User: Which surface of the target, a DUF4298 domain-containing protein from Tissierellia, does this antibody Fv cover?

Target: MSDARERMEKAKETYAEVVKDNEQLRTTVSFLREAAARLEPLAQYYFEEWLEDLTDLEETEYENEIMNEDAIYTEIADQYELMKQILLIAAKYINDERSY

Starting binder: VH: EVQLQESGPSLVKPSQTLSLTCSVTGDSLRRRFWSWIRKFPGNKLEYMGYISYDGSTNYHPSLKSRISITRDTSKNQYYLQLNSVTTEDTATYYCASGLNLVWGAGTTVTVSS VL: DIVLTQSPATLSVTPGDSVSLSCRASQSVMRFLHWYQQKSHESPRLLIKYASVSVSGIPSRFSGSGSGTDFTLSINSVETEDFGMYFCQQLLFRPFTFGGGTKLEIK

This is the structural model for those sequences.
């Protein structure tokens, strides 16, 4: 009787945390879509225009944090790697392999 | 217009250090990757590494223990050192600007006793 | 390391033919792929950057397409000056790697 009550109360506490986790997961799904959508025009700029603009600005006083080959490139590469990690986590979950 | 020119010895003995210079004209070293690439007999290309605008370097893992890429921005030059060479290091060595958008003419280095 | 597989290894054509050269990556490299031409006794020349972006001074008969793992260099109406080696290079994952090349030769 007390063991059953204690088990149920512990499960209720875990339930509350899972409800919070699911709220965060819904937000995370939206964020992943938004982050990918924001990166797309930046990547297009890097592929198509960035080098020409860098060349035009190199002899001027203008300076910013993306006037080097590492800045935009690194974020594109990092997001791709992070998306691969997210995919692996989700794939393991769906396959009932929840130990990471 | 960016132009790159490699210079250094054409013959190096095994166990010695290969040292090459890339002289850059028409651009500044400050904003781009500056790379060393080599082409082996048989047309295989290998990206050896680069030095970035801030002086940081990235090397091919198989070369990391014996490669060094450095620069002298006042001379607009950057350098390759490859220690402990063997006959397997015989190749044509290229310098290249940016993400390999412009290449030097190349210099052939033979490692032989 | 990312492996780039170029096919065919040799492509024999008559001037005026249109051809396609293939480069396949062992995993996605997005659009971080360059195409180079290397003629005998010359340094590599950049033809196409970032899979499909035109390079100033390169004839318009050269074009690139693809993204991810499958890339194509197309040459419309091959000219005699186009014979030589063609390489692809990926620039997303370190170490950066090259394909084994396709030799374009006269039939």
């Amino acid at each position: 009787m007390s063991d059953a009550r204690e088990r149920m109360e512990k499960a209720k506490e875990t339930y509350a945390e899972v409800v919070k986790d699911n709220e965060q997961l819904r937000t995370t799904v939206s964020f992943l879509r938004e982050a990918a959508a924001r990166l797309e025009p930046l990547a297009q700029y890097y592929f198509e225009e960035w080098l020409e603009d860098l060349t035009d600005l190199e002899e001027t006083e203008y300076e910013n944090e993306i006037m080097n080959e590492d800045a935009i490139y690194t974020e594109i590469a990092d997001q791709y790697e992070l998306m691969k990690q997210i995919l692996l986590i989700a794939a393991k979950y769906i396959n009932d392999e929840r130990s990471y | 217009e960016v132009q790159l020119q490699e210079s250094g010895p054409s013959l190096v003995k095994p166990s010695q250090t290969l040292s090459l210079t890339c002289s850059v004209t028409g651009d500044s070293l400050r904003r781009r990757f500056w790379s060393w690439i080599r082409k082996f007999p048989g047309n295989k290309l290998e990206y050896m590494g680069y030095i970035s605008y801030d002086g940081s370097t990235n090397y091919h893992p198989s070369l990391k223990s014996r490669i060094s890429i450095t620069r002298d921005t006042s001379k607009n030059q950057y350098y390759l050192q490859l220690n402990s060479v063997t006959t397997e290091d015989t190749a044509t060595y290229y310098c290249a600007s940016g993400l390999n958008l412009v290449w030097g003419a190349g210099t052939t280095v033979t490692v032989s006793s | 390391d990312i492996v780039l597989t170029q096919s065919p290894a040799t492509l024999s054509v008559t001037p005026g033919d249109s051809v396609s050269l293939s480069c396949r990556a062992s995993q996605s490299v997005m659009r971080f792929l360059h195409w180079y031409q290397q003629k005998s006794h010359e340094s590599p020349r950049l033809l196409i950057k970032y899979a499909s972006v035109s390079v100033s001074g390169i004839p318009s008969r050269f074009s690139g397409s693809g993204s991810g793992t499958d890339f194509t260099l197309s040459i419309n109406s091959v000219e005699t000056e186009d014979f030589g080696m063609y390489f692809c290079q990926q620039l997303l994952f370190r170490p950066f790697t090259f394909g084994g090349g396709t030799k374009l030769e006269i039939k």

Model: A mostly helical one. The heavy chain meets an acidic stretch including Glu58, Glu63, Glu69 and Asp70, while the light chain covers the aromatic Tyr46, Phe47, Tyr73 and Tyr80. H: and L: mark the binder's chains, target residues have no prefix, and numbering is sequential along each chain. All structures and binding outcomes here come from modelling, not measurement. The parent is the best design so far.

User: What does H:Arg31 to Tyr do?

Model: It is predicted to be tolerated, with no gain, so the parent stays. In CDR-H1, arginine lies against Leu54, Glu58 and Met67 and forms a salt bridge with Glu63. Tyrosine covers the same residues, adds Asn68 and hydrogen-bonds to Glu63, suggesting that a large polar side chain can serve without a charge.

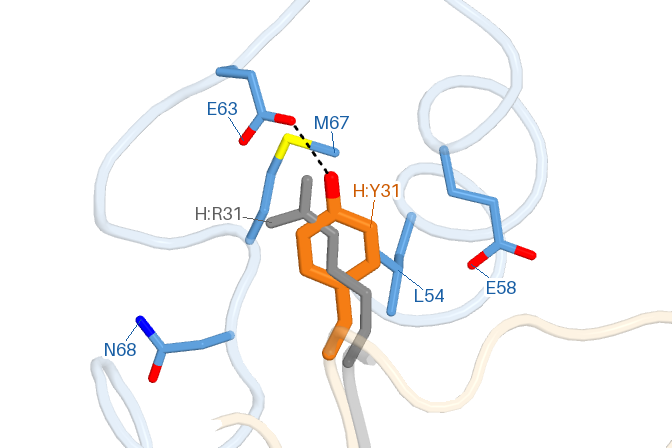
H:Arg31 to Tyr beside Leu54, Glu58, Glu63 and Met67, with the old side chain gray, the new orange and the target blue. Here and below, any dashes link polar atoms that lie close in one sampled model; the discussion ignores those that don't recur across predictions.

User: And L:Tyr50 to Phe?

Model: The modelled interaction is essentially unchanged, and the replacement is dropped. Either ring at this CDR-L2 position rests on Tyr46 and Phe47, so the hydroxyl seems dispensable.

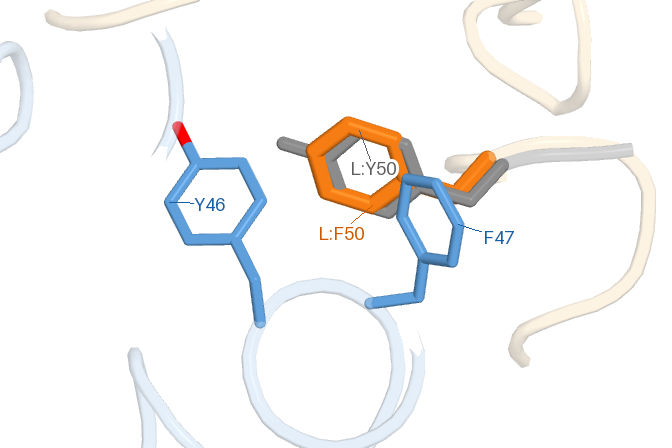
L:Tyr50 to Phe beside Tyr46 and Phe47.

User: What about H:Arg31 to Ile with L:Arg31 to Ile?

Model: This variant is predicted to bind far worse and is discarded. It has no reliable pose, so only the old contacts offer clues. The light-chain arginine bonds to Gln44, lies on Phe47 and pairs with Glu48, while the heavy-chain one pairs with Glu63. Short, nonpolar isoleucines probably cannot substitute for that chemistry.

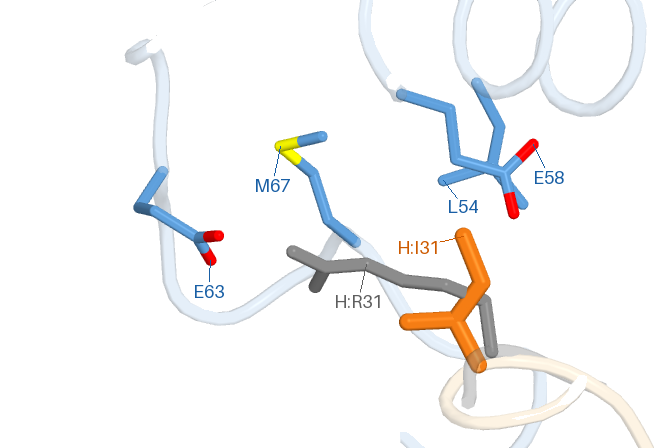
H:Arg31 to Ile, laid onto the parent's pose, near Leu54, Glu58, Glu63 and Met67.

User: H:Tyr53 to Asn with L:Tyr50 to Arg?

Model: The pair is computed to be highly unfavorable and is not kept. The variant cannot be placed with confidence. It removes a CDR-H2 ring from Asn68 and Asp70 and a CDR-L2 ring from Tyr46 and Phe47, and either loss could matter.

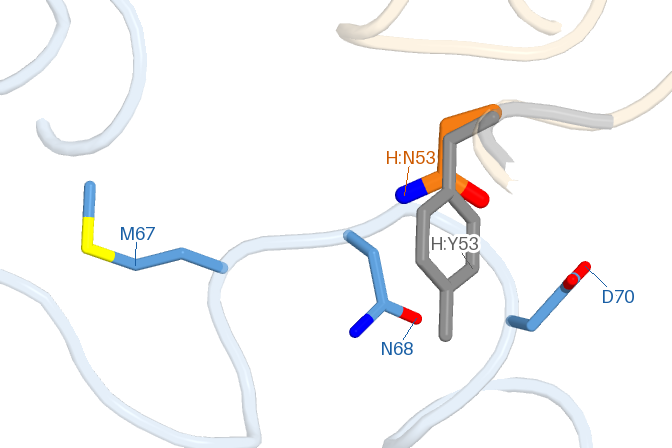
H:Tyr53 to Asn, laid onto the parent's pose, near Met67, Asn68 and Asp70.

User: How does H:Arg31 to Gly fare with L:Phe32 to Tyr?

Model: The modelled interaction gets weaker, so the parent stands. The pose is uncertain, but glycine has no side chain to cover Leu54 and Met67. The added hydroxyl might also fit poorly among Phe47, Tyr73 and Ile76, which surround the original phenylalanine.

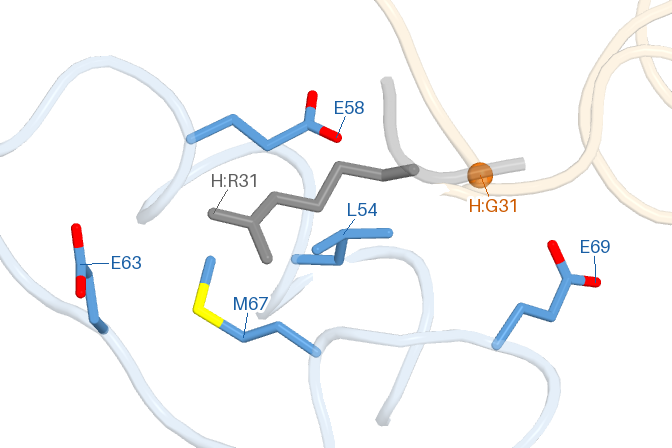
H:Arg31 to Gly near Leu54, Glu58, Glu63, Met67 and Glu69.

User: What if H:Arg31 to Tyr accompanies H:Tyr53 to Ser?

Model: That is predicted to bind better and becomes the parent. H:Tyr31 again covers Leu54 and Met67 and bonds to Glu63. Serine trades ring packing on Asn68 and Asp70 for a hydrogen bond to Asn68. Elsewhere, H:Arg30 gains a salt bridge with Glu63 and L:Tyr50 bonds to Tyr46, while H:Ser52 loses its bond to Asp70 and H:Asp54 no longer sits close to that like charge. Since H:Tyr31 alone is neutral, the gain presumably comes from serine or the combination.

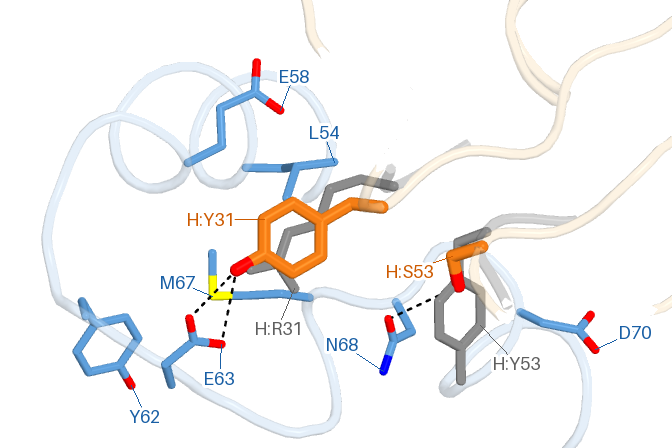
H:Arg31 to Tyr and H:Tyr53 to Ser, with Leu54, Glu63, Met67, Asn68 and Asp70.

User: What happens with H:Leu99 to Arg?

Model: Predicted binding stays about level, and leucine remains. This CDR-H3 residue bonds to Glu69 through its backbone, which arginine also does. Packing on Tyr73 and a few light-chain contacts disappear without evident cost.

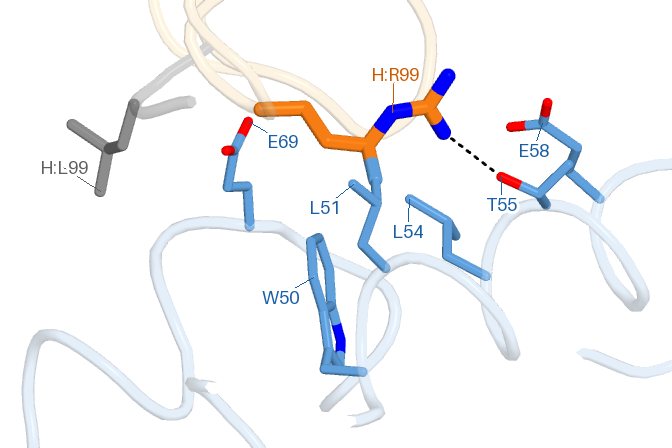
H:Leu99 to Arg, with the parent laid onto the new pose, near Trp50, Leu51, Leu54 and Glu69.

User: And L:Met30 to Leu with L:Leu91 to Ser?

Model: Together they are predicted to be advantageous, and both are carried forward. In CDR-L1, leucine keeps methionine's contact with Tyr80 but leaves Ile76. In CDR-L3, serine only grazes Tyr73, losing a backbone hydrogen bond, and the L:Tyr50 bond to Tyr46 also goes. These losses do not explain the gain, and neither replacement can be credited alone.

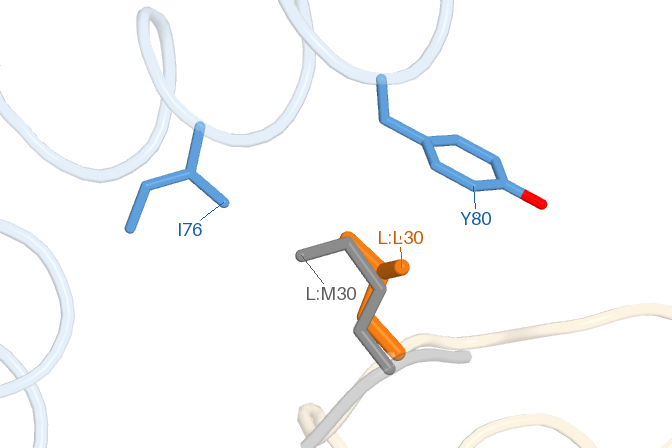
L:Met30 to Leu beside Ile76 and Tyr80.

User: H:Tyr31 to Ile with L:Leu92 to Phe?

Model: The variant is predicted to bind worse and is set aside. Phenylalanine keeps the backbone bond to Tyr73 and the contact with Ala77, adding Tyr80. Isoleucine, however, hardly reaches Leu54, Met67 or Glu69 and loses the Glu63 bond. That retreat is the likelier cause, though the replacements are not separated.

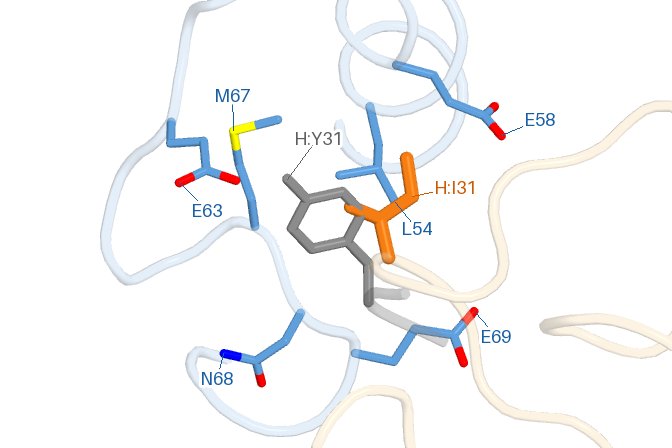
H:Tyr31 to Ile near Leu54, Glu63, Met67 and Glu69.

User: What about H:Arg32 to His with L:Ser28 to Arg?

Model: This is computed to be unfavorable, so neither is kept. H:Arg32 stretches along Trp50, Leu51 and Leu54 and forms a salt bridge with Glu69. Histidine, shorter and mostly uncharged, just brushes them. Light-chain position 28 skims Tyr80 either way, so the loss probably lies with histidine, despite a regained bond between H:Ser52 and Asp70.

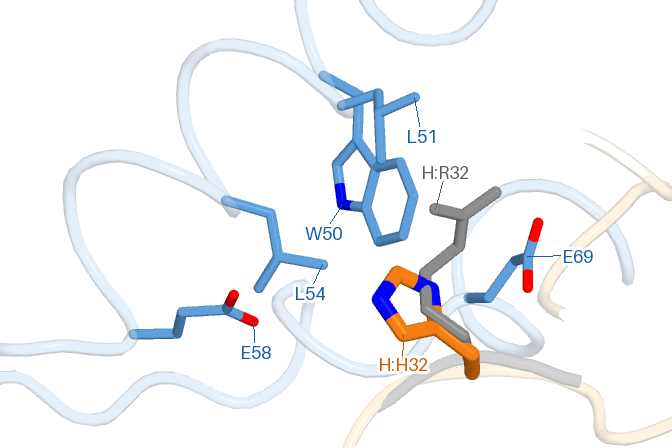
H:Arg32 to His beside Trp50, Leu51, Leu54 and Glu69.

User: H:Ser53 to Arg with H:Gly98 to Glu?

Model: The modelled interaction gets much weaker, and the parent is retained. No dependable pose emerges. Arginine replaces the serine bonded to Asn68, and glutamate adds bulk and negative charge where glycine lies near Glu69. Crowding or repulsion is plausible.

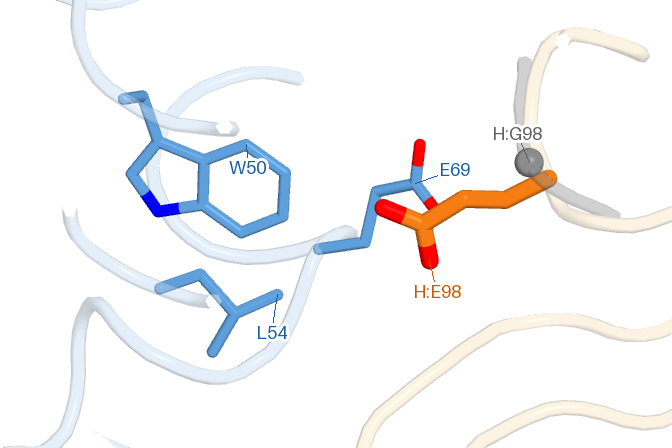
H:Gly98 to Glu, laid onto the parent's pose, near Trp50, Leu54 and Glu69.

User: What does H:Trp34 to Gln do?

Model: It is predicted to bind better, giving a new parent. Neither residue makes steady contact with the target, so the contacts offer no explanation. An indirect effect on the shape of CDR-H1 is possible.

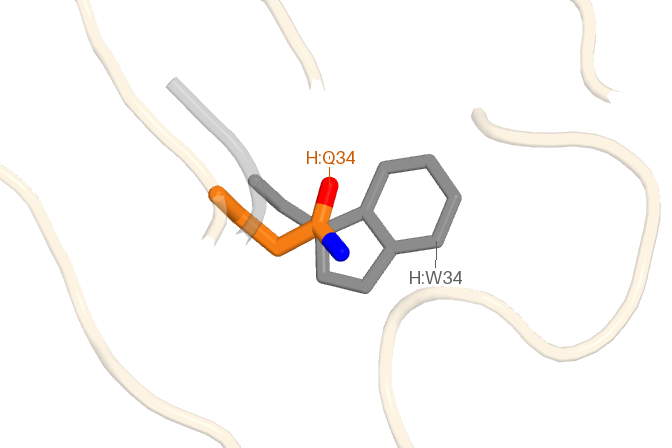
H:Trp34 to Gln, with no target residue close enough to draw.

User: And L:Ser52 to Thr with L:Phe93 to Gln?

Model: They are predicted to be tolerated but bring no advantage and are dropped. Light-chain position 52 has no lasting contact either way, while glutamine gives up the ring's packing on Tyr80. H:Ser53 switches its bond from Asn68 to Asp70, and L:Ser91 gains a backbone bond to Tyr73, which may compensate.

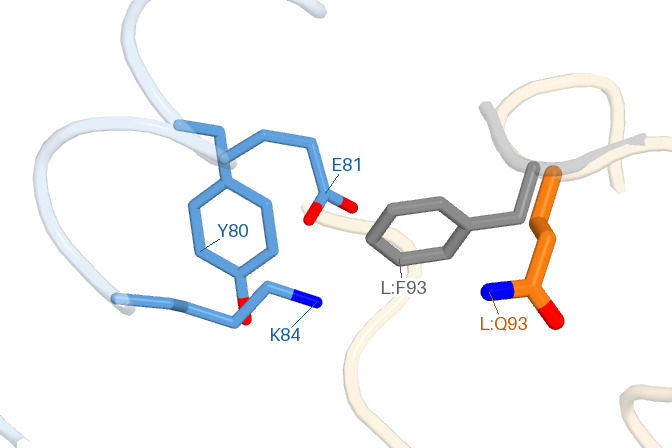
L:Phe93 to Gln near Tyr80, Glu81 and Lys84.

User: H:Asp54 to Arg with L:Leu92 to Ser?

Model: The pair is predicted to be severely damaging and is rejected. Reversing a negative charge beside Asp70 looks attractive, but the binder adopts a different pose, with arginine meeting Thr74 and Asp78 and pairing with Glu75. Serine loses leucine's packing on Ala77 and Tyr80 and its backbone bond to Tyr73. Either replacement could drive the shift.

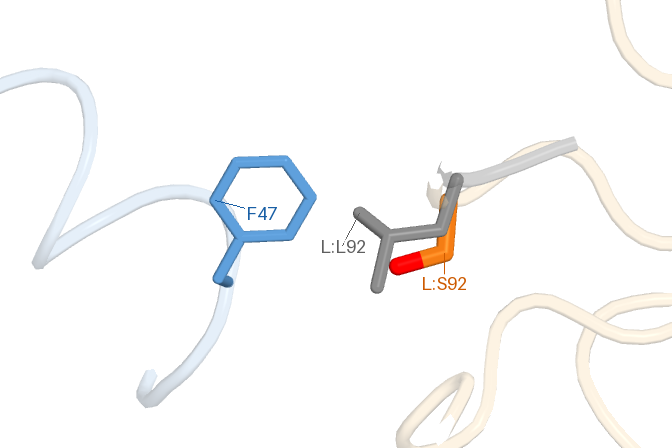
L:Leu92 to Ser, with the parent laid onto the new pose, near Phe47.

User: How about L:Ser28 to Pro?

Model: Computed binding hardly moves, so serine stays. Both residues merely skirt Tyr80, suggesting that this CDR-L1 position contributes little.

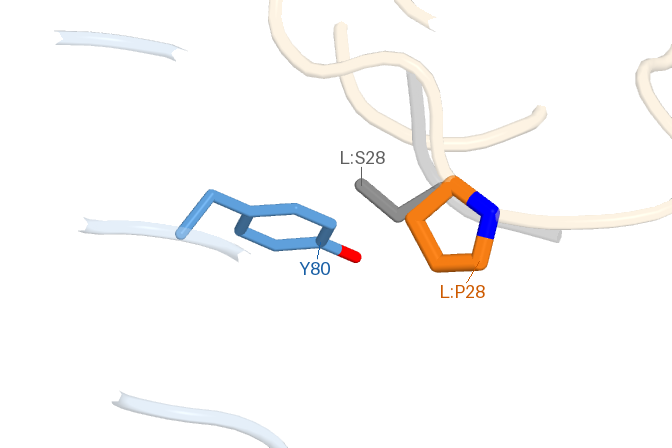
L:Ser28 to Pro near Tyr80.

User: H:Asn100 to Ala?

Model: The prediction is neutral, and the parent is unchanged. Alanine loses only this CDR-H3 asparagine's faint contacts with Leu51 and Glu69. Again H:Ser53 switches to Asp70 and L:Ser91 bonds to Tyr73, without net benefit.

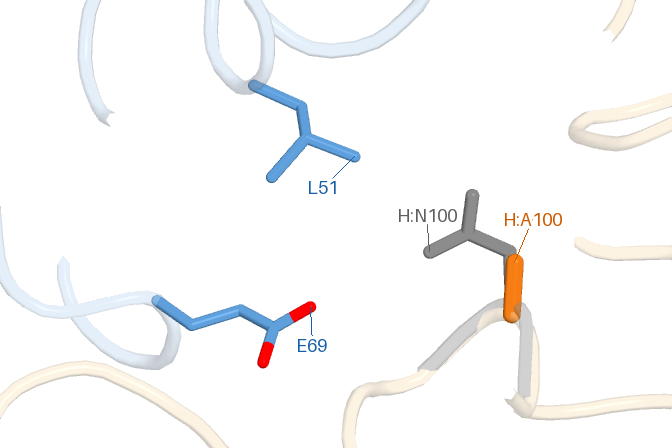
H:Asn100 to Ala near Leu51 and Glu69.

User: And L:Leu30 to Tyr with L:Tyr50 to Gln?

Model: The modelled interaction weakens, and neither is adopted. Tyrosine keeps Tyr80, reaches Ala43 and Phe47, and bonds to Glu40. Glutamine keeps Phe47 but loses Tyr46, while L:Val53 leaves Phe47 and Glu48 and H:Ser53 loses its Asn68 bond. Losing the CDR-L2 ring may outweigh the new contacts, although the bulkier residue at 30 could also be responsible.

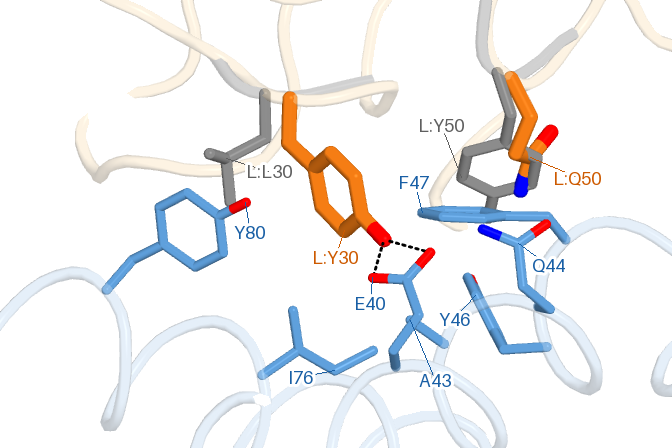
L:Leu30 to Tyr and L:Tyr50 to Gln, with Glu40, Ala43, Tyr46, Phe47 and Tyr80.

User: Which design comes out best overall?

Model: The one combining H:Arg31 to Tyr, H:Trp34 to Gln, H:Tyr53 to Ser, L:Met30 to Leu and L:Leu91 to Ser. It is predicted to bind far better than the start, with moderate confidence in the modelled interface.

Final binder: VH: EVQLQESGPSLVKPSQTLSLTCSVTGDSLRYRFQSWIRKFPGNKLEYMGYISSDGSTNYHPSLKSRISITRDTSKNQYYLQLNSVTTEDTATYYCASGLNLVWGAGTTVTVSS VL: DIVLTQSPATLSVTPGDSVSLSCRASQSVLRFLHWYQQKSHESPRLLIKYASVSVSGIPSRFSGSGSGTDFTLSINSVETEDFGMYFCQQSLFRPFTFGGGTKLEIK

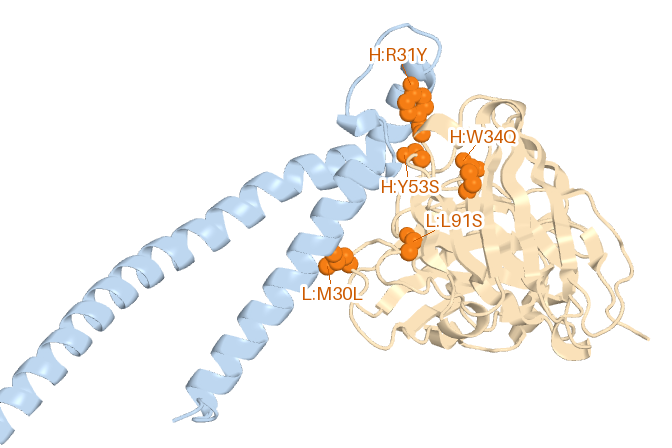
The final complex, with the target pale blue, the binder pale orange and side chains that differ from the start as orange spheres.

User: So what does this target want from a binder?

Model: On the heavy chain, the predictions favor a large polar residue, tyrosine or arginine, at H:31 over Leu54 and Met67, and arginine at H:32 to pair with Glu69. The backbones of H:31, H:33 and H:99 also bond to Glu69. Serine suits H:53 beside Asn68, at least alongside H:Tyr31, and glutamine is favored at H:34 for reasons the contacts leave open.

On the light chain, they favor keeping L:Arg31 against Gln44 and Glu48, aromatic rings at L:32 and L:50 on Phe47, and leucine at L:92 against Ala77 and Tyr80. L:Leu30 and L:Ser91 are favored as a pair. L:28, L:93 and the side chains of H:99 and H:100 look more permissive.

Avoid isoleucine or glycine at H:31, histidine at H:32, glutamate at H:98 and loss of the L:50 ring, remembering that each of these warnings comes from paired replacements. Although the surface is acidic, no variant that adds an arginine is predicted to bind better.